# Side-chain replacements in an antibody Fv against ribonuclease P protein

The target is the ribonuclease P protein component of a Gammaproteobacteria bacterium: MHDSQEQKLEFQLPKRCRLTGSAQFGAVFSQHKKVSNRHFRILVRYKHDQSDSRIGIIVSRRVSRKAVNRNRIKRQLREAFRLNRHKLKNMDLIVIAHRICETATNDELSGSVIKLLRKLES

The starting Fv, with heavy (H:) and light (L:) chains each numbered sequentially, is: VH: EVQLQQSGTVLARPGASVKMSCEASGYIEDFEPFHWLKKRPGQGLEWIGTIVADFGYTSYNQRFKGKAKLTAVTSTSTAYMELSSLTNEDSAVYYCTRDDFNAESSSDRDYWGQGTTLTVSS VL: DIQMTQTTSSLSASLGDRVTISCRASQDVPKSLTWYQQKPDGTVKLLIYYGSKRLSGVPSRFSGSGSGTDYSLTISNLEQEDVANYFCQQFYGEIYTFGGGTKLEIK

A model of the two together, with the target as the first chain:
């Protein structure tokens, strides 16, 4: 058995680890816990079925009118989740960016969301 | 600060429909949900449903499916609830609530409307 | 549905007293419990969230405790302004459910 191949697959962000469609987002919106800091709010819905954690990301036009910048923020959040998802069990997350993210550097975005994800680890 | 202003007292006859409103003022994130609750004398609060206007999501307590319909207009920051086929059991005070949108703390705060009294009588 | 039970529907106490209001869930609701205060004029305030965390601006004489299925709200050093209905709410299950409330009165 090739441990490095399995570990590499564990760090990939497959489609099953993304929230898709209004039903999955709506379940989190209707029932969740919150953690927040200056850059982000994370809504967390705990699942009871031992399934992989999933992420949804909201970066509204109120954060930045520039699509390239909204996509930059989204990429940082996806990468942070991808690298840390193995530490997060049985959760559906929605990460919501605040307006201060518009001018934040990639390092600030990454460091900030990782601090919040650590609050969700057991 | 956020304030929720609900529409006034409604007197209705059995079989009618009514539509009540909840207008939010102050700084508001359109992705934050509006929740609707029912309070009858001598009974605990009941959750009716939740709407997230910017995302186009609604979720209903099964007991209120077909009874309640939630809509919202983001441009006016107003949520609506329509109750149909009214009976005496629908006589209650109805509240709208919103989650706190402030991201700088991990505390959750709710904002509550003043309530709308509905009286259904023959 | 997860049922929330507050077996004491009303409670009478004196100024300065310490009172405890109980809330039991029909199943485990780990940390997903909120306490509300409804004043006689109908206004509702959140007091305690996640079972024990006091909302900013809530007096320190209010405290929440408990875990699993059993939760309590304690009010120390009772003041006249504490006359209200106190109810719990769980947000762990698919449907939010509320306790029936405990009305607190001052003798």
């Amino acid at each position: 058995m090739h441990d490095s191949q399995e570990q590499k697959l564990e760090f990939q962000l497959p489609k099953r680890c993304r929230l898709t469609g209004s039903a999955q987002f709506g379940a989190v919106f209707s029932q969740h816990k919150k953690v927040s800091n200056r850059h982000f709010r994370i809504l967390v819905r705990y699942k009871h079925d031992q399934s992989d954690s999933r992420i949804g990301i909201i970066v509204s036009r109120r954060v930045s009118r520039k699509a390239v910048n909204r996509n930059r923020i989204k990429r940082q959040l996806r990468e942070a989740f991808r690298l840390n998802r193995h530490k997060l069990k049985n959760m559906d997350l929605i990460v919501i960016a605040h307006r201060i993210c518009e001018t934040a550097t990639n390092d600030e975005l990454s460091g900030s969301v990782i601090k919040l994800l650590r609050k969700l680890e057991s | 600060e956020v304030q929720l202003q609900q529409s006034g007292t409604v007197l209705a006859r059995p079989g009618a429909s009514v539509k009540m409103s909840c207008e939010a003022s102050g700084y508001i994130e359109d992705f934050e949900p509006f929740h609707w609750l029912k309070k009858r004398p001598g009974q605990g609060l009941e959750w009716i449903g939740t709407i997230v206007a910017d995302f186009g999501y609604t979720s209903y307590n099964q007991r209120f499916k077909g009874k309640a319909k939630l809509t919202a207009v983001t441009s006016t920051s107003t949520a609506y609830m329509e109750l149909s086929s009214l009976t005496n059991e629908d006589s209650a005070v109805y509240y709208c609530t919103r989650d706190d949108f402030n991201a700088e703390s991990s505390s959750d705060r709710d904002y509550w409307g003043q309530g709308t009294t509905l009286t259904v009588s023959s | 549905d997860i049922q929330m039970t507050q077996t004491t529907s009303s409670l009478s106490a004196s100024l300065g007293d310490r009172v405890t209001i109980s809330c039991r869930a029909s199943q485990d609701v780990p940390k997903s419990l909120t306490w509300y205060q409804q004043k006689p004029d109908g206004t509702v305030k959140l007091l305690i969230y996640y079972g024990s965390k006091r909302l900013s601006g809530v007096p320190s004489r209010f405290s929440g405790s408990g875990s699993g299925t059993d939760y309590s709200l304690t009010i120390s050093n009772l003041e006249q302004e504490d006359v209200a209905n106190y109810f719990c709410q769980q947000f762990y299950g698919e449907i939010y459910t509320f306790g029936g409330g405990t009305k607190l009165e001052i003798k």

All structures and outcomes here come from prediction, and none has been measured.

## H:Asp108 to Arg

Problem: H:Asp108, in CDR-H3, rests against target Lys34. What happens when it becomes Arg?

Solution: The calculation disfavors the mutant, so the starting design remains the template, the running best on which replacements are made. No reliable pose emerges. Reversing the charge probably sets up repulsion with the lysine.

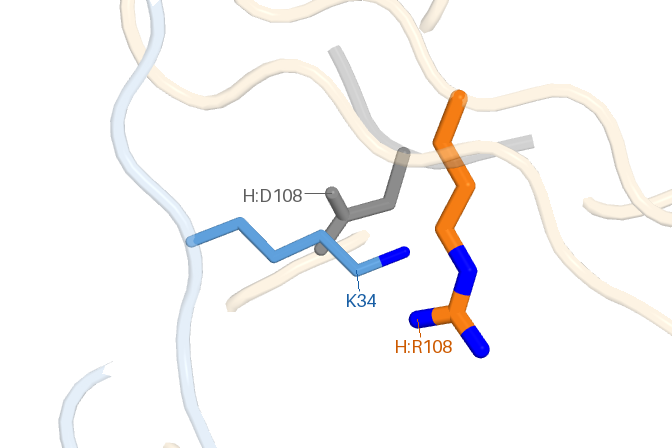
H:Asp108 to Arg is overlaid on the earlier pose near target Lys34, with the old side chain gray, the new one orange and the target blue. Each close-up shows one of several predicted models, with close polar atoms joined by dashes; the text goes by what most predictions agree on, which may be fewer bonds.

## L:Tyr92 to Lys

Problem: L:Tyr92, in CDR-L3, lies against target His48. How does Lys fare there?

Solution: Lys is disfavored, and the template stays. The mutant cannot be placed with confidence, but a likely cost is trading a ring contact for positive charge near a basic surface.

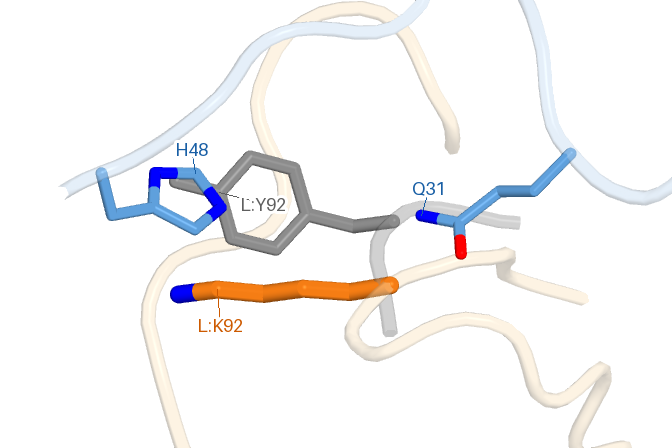
L:Tyr92 to Lys is overlaid on the earlier pose beside target Gln31 and His48.

## H:Tyr57 to Met

Problem: H:Tyr57, in CDR-H2, covers target Gly26. What does a flexible Met do in its place?

Solution: The calculation rates the two about equally, and Tyr is kept. The mutant's pose is uncertain, so contacts cannot explain the tie.

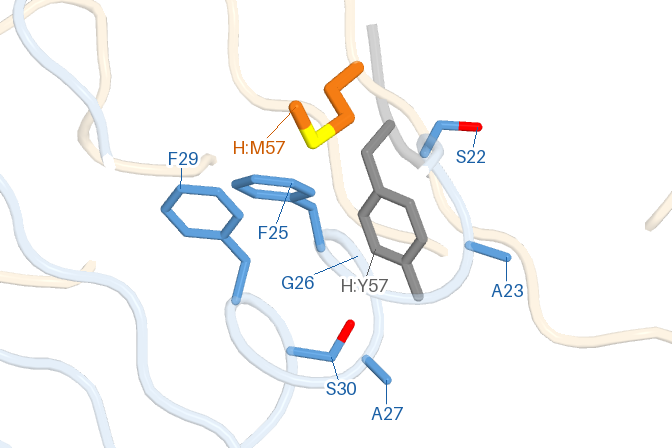
H:Tyr57 to Met is shown with target residues including Ser22, Phe25, Gly26 and Phe29.

## L:Tyr96 to Phe

Problem: L:Tyr96, in CDR-L3, touches target Ser30 and Gln31 and hydrogen-bonds to the Ser30 backbone. What follows when Phe removes its hydroxyl?

Solution: Little changes, and the template is retained. Phe loses the hydrogen bond but still touches both residues, suggesting that the bond adds little while a ring fills this space.

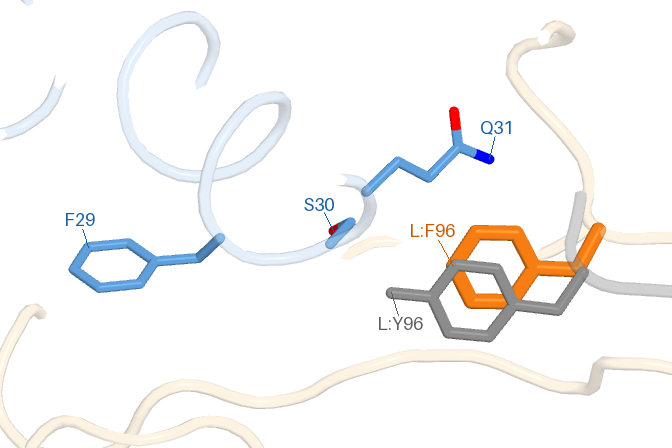
L:Tyr96 to Phe is shown beside target Phe29, Ser30 and Gln31.

## L:Tyr92 to Ser

Problem: How does the design respond when L:Tyr92, the ring against target His48, becomes a small, neutral Ser?

Solution: This mutant is disfavored by the calculation and dropped. It has no dependable pose. Since Ser adds no charge, losing the ring without a substitute contact seems costly in itself.

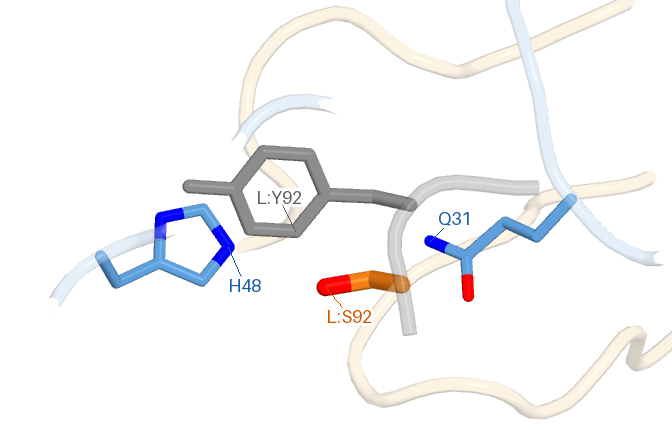
L:Tyr92 to Ser is overlaid on the earlier pose beside target Gln31 and His48.

## H:Tyr27 to Phe

Problem: H:Tyr27, in CDR-H1, has no consistent contact with the target. What is the effect of Phe?

Solution: The calculation is indifferent, and Tyr stays. Phe finds no lasting partner either, so the hydroxyl probably matters little to this interface.

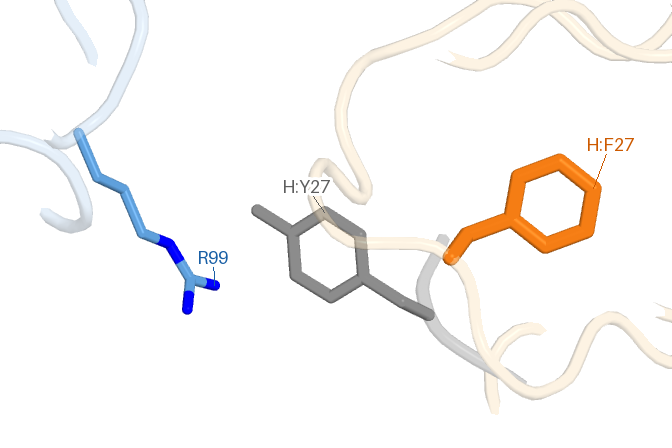
H:Tyr27 to Phe is shown with target Arg99.

## L:Tyr92 to Glu

Problem: What if L:Tyr92, next to target His48, becomes a negatively charged Glu?

Solution: The mutant comes out about level with the template and is not carried forward. Glu exchanges the His48 contact for a salt bridge with target Lys33. That plausibly compensates for the ring in a way that Lys and Ser cannot.

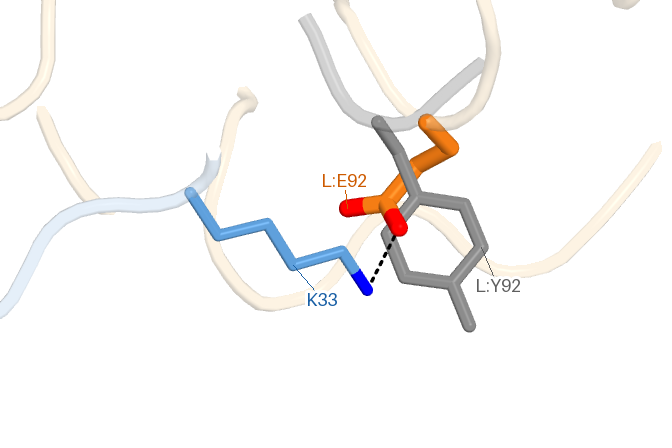
L:Tyr92 to Glu is shown with target Lys33, with the old binder overlaid on the new pose.

## H:Phe101 to Leu, H:Asn102 to Leu and L:Pro30 to Arg

Problem: In CDR-H3, H:Phe101 makes a backbone hydrogen bond to target Arg41, which H:Asn102 grazes. L:Pro30, in CDR-L1, has no stable target contact. What happens when both heavy residues become Leu and the proline becomes Arg?

Solution: The calculation strongly favors this mutant, which becomes the template. H:Leu101 gives up the hydrogen bond and settles against target Phe29 and Leu43. H:Leu102 only brushes target Arg41, Arg62 and Ile96, and L:Arg30 has no steady partner.

Elsewhere, H:Tyr27 gains contact with target Arg62, H:Val52 with target Ser30 and H:Phe55 with target Gly26, while H:Phe31 leaves target Ile96. A better fit of H:Leu101 to the hydrophobic patch is a reasonable explanation, but no replacement is tested alone, so the credit belongs to the set.

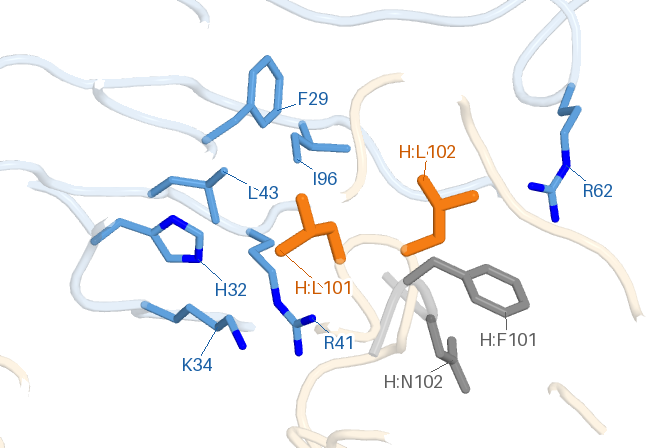
H:Phe101 to Leu and H:Asn102 to Leu are shown near target Phe29, Arg41, Leu43, Arg62 and Ile96, with the old binder overlaid on the new pose.

## H:Ser107 to Asn and L:Ser32 to Phe

Problem: H:Ser107, in CDR-H3, just reaches target Arg41, and L:Ser32, in CDR-L1, skims target Lys33. How do Asn and Phe, respectively, compare?

Solution: The pair is neither favored nor disfavored, and the template stands. H:Asn107 makes a backbone hydrogen bond to target Arg41, and L:Phe32 meets target Lys33 and Tyr46. These added contacts do not explain the lack of gain.

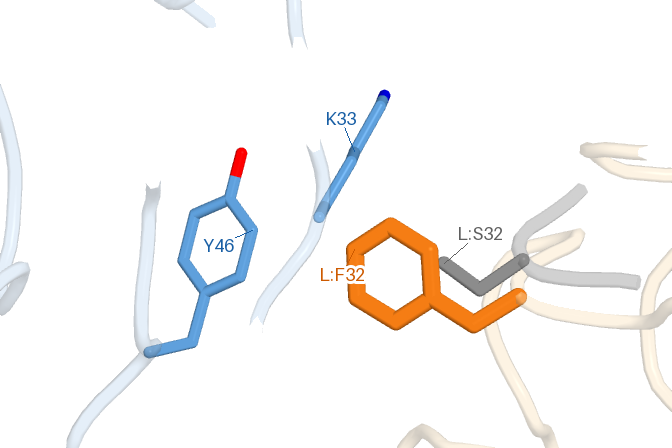
L:Ser32 to Phe is shown with target Lys33 and Tyr46.

## H:Glu104 to Ser and L:Tyr96 to Arg

Problem: H:Glu104, in CDR-H3, leans on target His98. L:Tyr96 touches target Gln31 and hydrogen-bonds to the backbone of target Ser30. What comes of making them Ser and Arg, respectively?

Solution: Favored by the calculation, this mutant is the new template. H:Ser104 has no persistent target contact, while L:Arg96 preserves the bond to Ser30. H:Tyr57 now reaches target Ala23, and L:Phe91 gains packing and a backbone hydrogen bond with target Gln31.

Arg is a good donor to backbone carbonyls and may let CDR-L3 sit more closely, although its effect cannot be separated from that of H:Ser104.

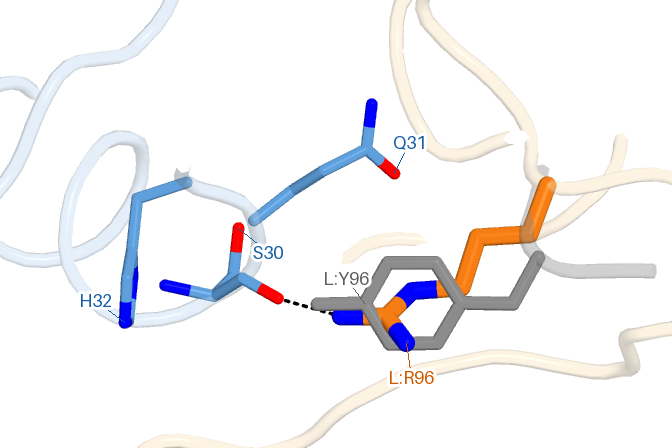
L:Tyr96 to Arg is shown with target Ser30, Gln31 and His32.

## L:Phe91 to Tyr and L:Tyr92 to Arg

Problem: In CDR-L3, L:Phe91 lies along target Gln31, His32 and Lys33, with a backbone hydrogen bond to Gln31. L:Tyr92 contacts target Tyr46 and His48, with a backbone hydrogen bond to His48. How do Tyr at 91 and Arg at 92 fare?

Solution: The calculation disfavors them, leaving the template unchanged. L:Tyr91 keeps the backbone bond but loses its packing, and L:Arg92 merely grazes target Gln31 and His48. H:Phe55 also loses target Gly26. Lost aromatic packing is the likely cause, consistent with Lys and Ser at 92, though either replacement could contribute.

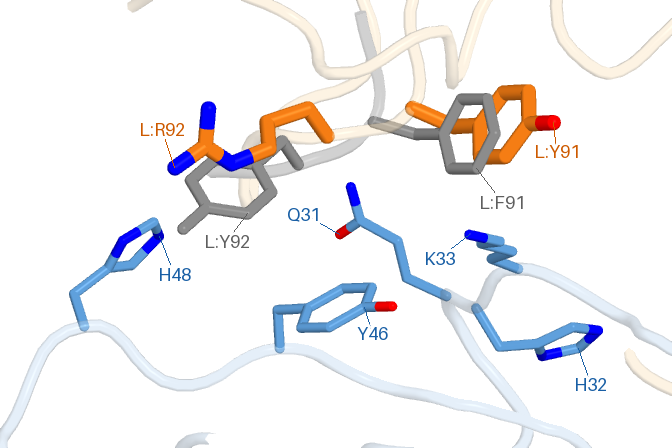
L:Phe91 to Tyr and L:Tyr92 to Arg are shown with target Gln31, His32, Lys33, Tyr46 and His48.

## L:Phe91 to Ser and L:Arg96 to Lys

Problem: L:Phe91 spans target Gln31 to Lys33, and L:Arg96 hydrogen-bonds to the backbone of target Ser30. What is the result of Ser at 91 with Lys at 96?

Solution: The mutant is heavily disfavored and set aside. Without a trustworthy pose, the cause can only be inferred. Ser lacks the ring's broad surface, and Lys keeps the charge but not the flat hydrogen-bonding group of Arg. Either loss may matter.

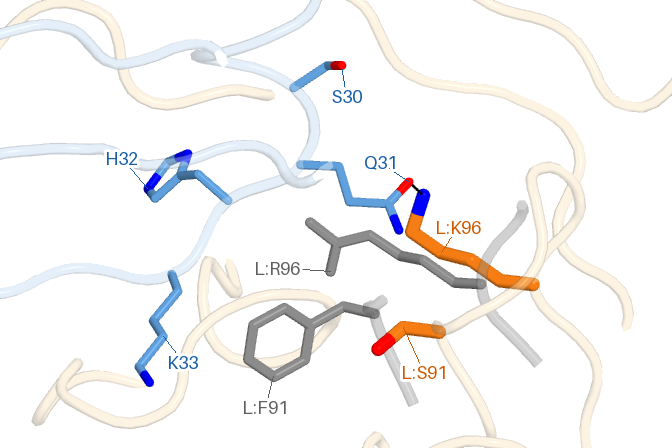
L:Phe91 to Ser and L:Arg96 to Lys are shown with target Ser30, Gln31, His32 and Lys33.

## L:Ser32 to Phe

Problem: L:Ser32 makes only glancing contact with target Lys33. What does Phe do as the sole replacement on the present template?

Solution: The calculation favors it, and it joins the template. The ring rests on target Tyr46, probably supplying aromatic contact beyond the reach of Ser.

The heavy chain adjusts too. H:Asp30 gains a salt bridge with target Arg62, H:Phe31 moves from target Phe29 to Ile96, and H:Pro33 meets Phe29. H:Val52 loses target Ser30, and H:Phe55 loses target Ser22. The earlier tie involving L:Phe32 could reflect either the accompanying H:Asn107 or the different template.

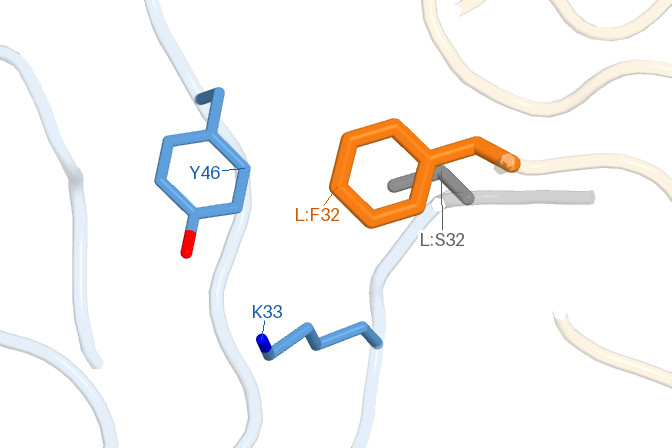
L:Ser32 to Phe is shown beside target Lys33 and Tyr46.

## H:Val52 to Leu, H:Ser107 to Asn and L:Glu94 to Leu

Problem: H:Val52, in CDR-H2, touches target Phe29, and H:Ser107 brushes target Arg41. L:Glu94, in CDR-L3, holds target Arg45 through a salt bridge and a backbone hydrogen bond. What happens with Leu, Asn and Leu, respectively?

Solution: The combination is disfavored by a wide margin, and the template stays. The pose shifts, with L:Leu94 leaving target Arg45 for Phe29 and Ser30. H:Leu52 still touches target Phe29, and H:Asn107 has no regular partner.

H:Pro33 loses target Phe29, and H:His35 and H:Trp47 lose target Ser30. New contacts from H:Glu29 to target Ser60 and from H:Phe55 to target Phe25 and Phe29 apparently do not compensate. The broken salt bridge is a plausible cause, but it is not isolated.

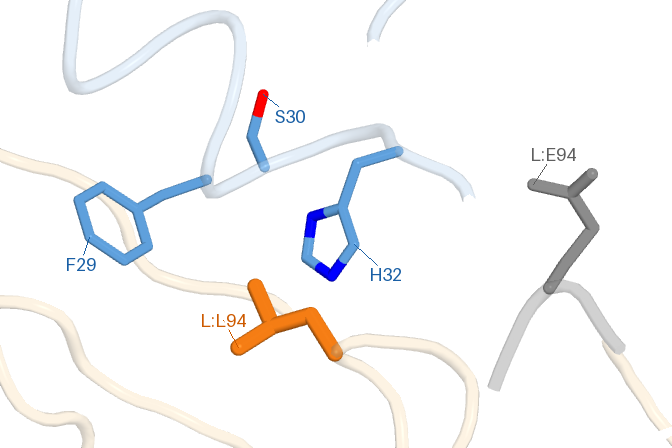
L:Glu94 to Leu is shown with target Phe29, Ser30 and His32, with the old binder overlaid on the new pose.

## The resulting design and what the target wants

The best design carries H:Phe101 to Leu, H:Asn102 to Leu, H:Glu104 to Ser, L:Pro30 to Arg, L:Ser32 to Phe and L:Tyr96 to Arg. The calculation strongly favors it over the start, with moderate confidence in its interface.

Its sequence is: VH: EVQLQQSGTVLARPGASVKMSCEASGYIEDFEPFHWLKKRPGQGLEWIGTIVADFGYTSYNQRFKGKAKLTAVTSTSTAYMELSSLTNEDSAVYYCTRDDLLASSSSDRDYWGQGTTLTVSS VL: DIQMTQTTSSLSASLGDRVTISCRASQDVRKFLTWYQQKPDGTVKLLIYYGSKRLSGVPSRFSGSGSGTDYSLTISNLEQEDVANYFCQQFYGEIRTFGGGTKLEIK

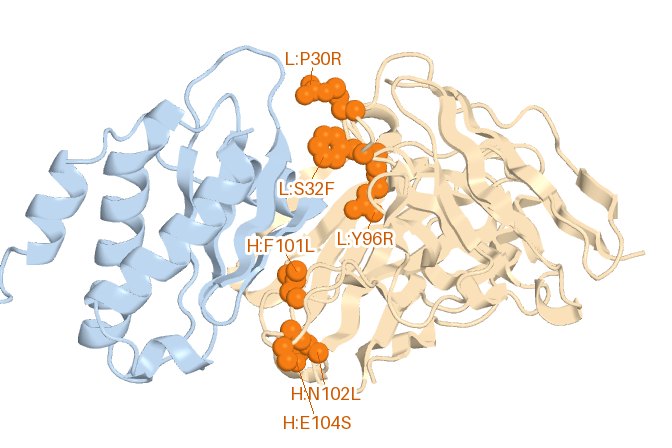
The whole complex shows the target in pale blue and the binder in pale orange, with side chains that differ from the start as orange spheres.

The predictions favor nonpolar side chains over the target's hydrophobic surface. H:Leu101 meets target Leu43, now alongside Lys34 and Arg41. H:Pro33, H:Val52 and H:Tyr57 surround target Phe29, and H:Phe31 covers target Ile58 and Ile96. In the light chain, they favor rings: L:Phe32 on target Tyr46, L:Phe91 along target Gln31 to Lys33, and L:Tyr92 on target His48, although a salt-bridging Glu at 92 does about as well on the starting design.

The favored design also answers basic residues with acids, pairing L:Glu94 with target Arg45, and H:Glu29 and H:Asp30 with target Arg62. Positive charge is accommodated at L:Arg96, which bonds to the backbone of target Ser30.

The predictions argue against reversing the charge of H:Asp108 and against a small or basic residue in place of L:Tyr92. Less certainly, because the evidence comes from combined replacements, they argue against giving up L:Phe91 or L:Glu94.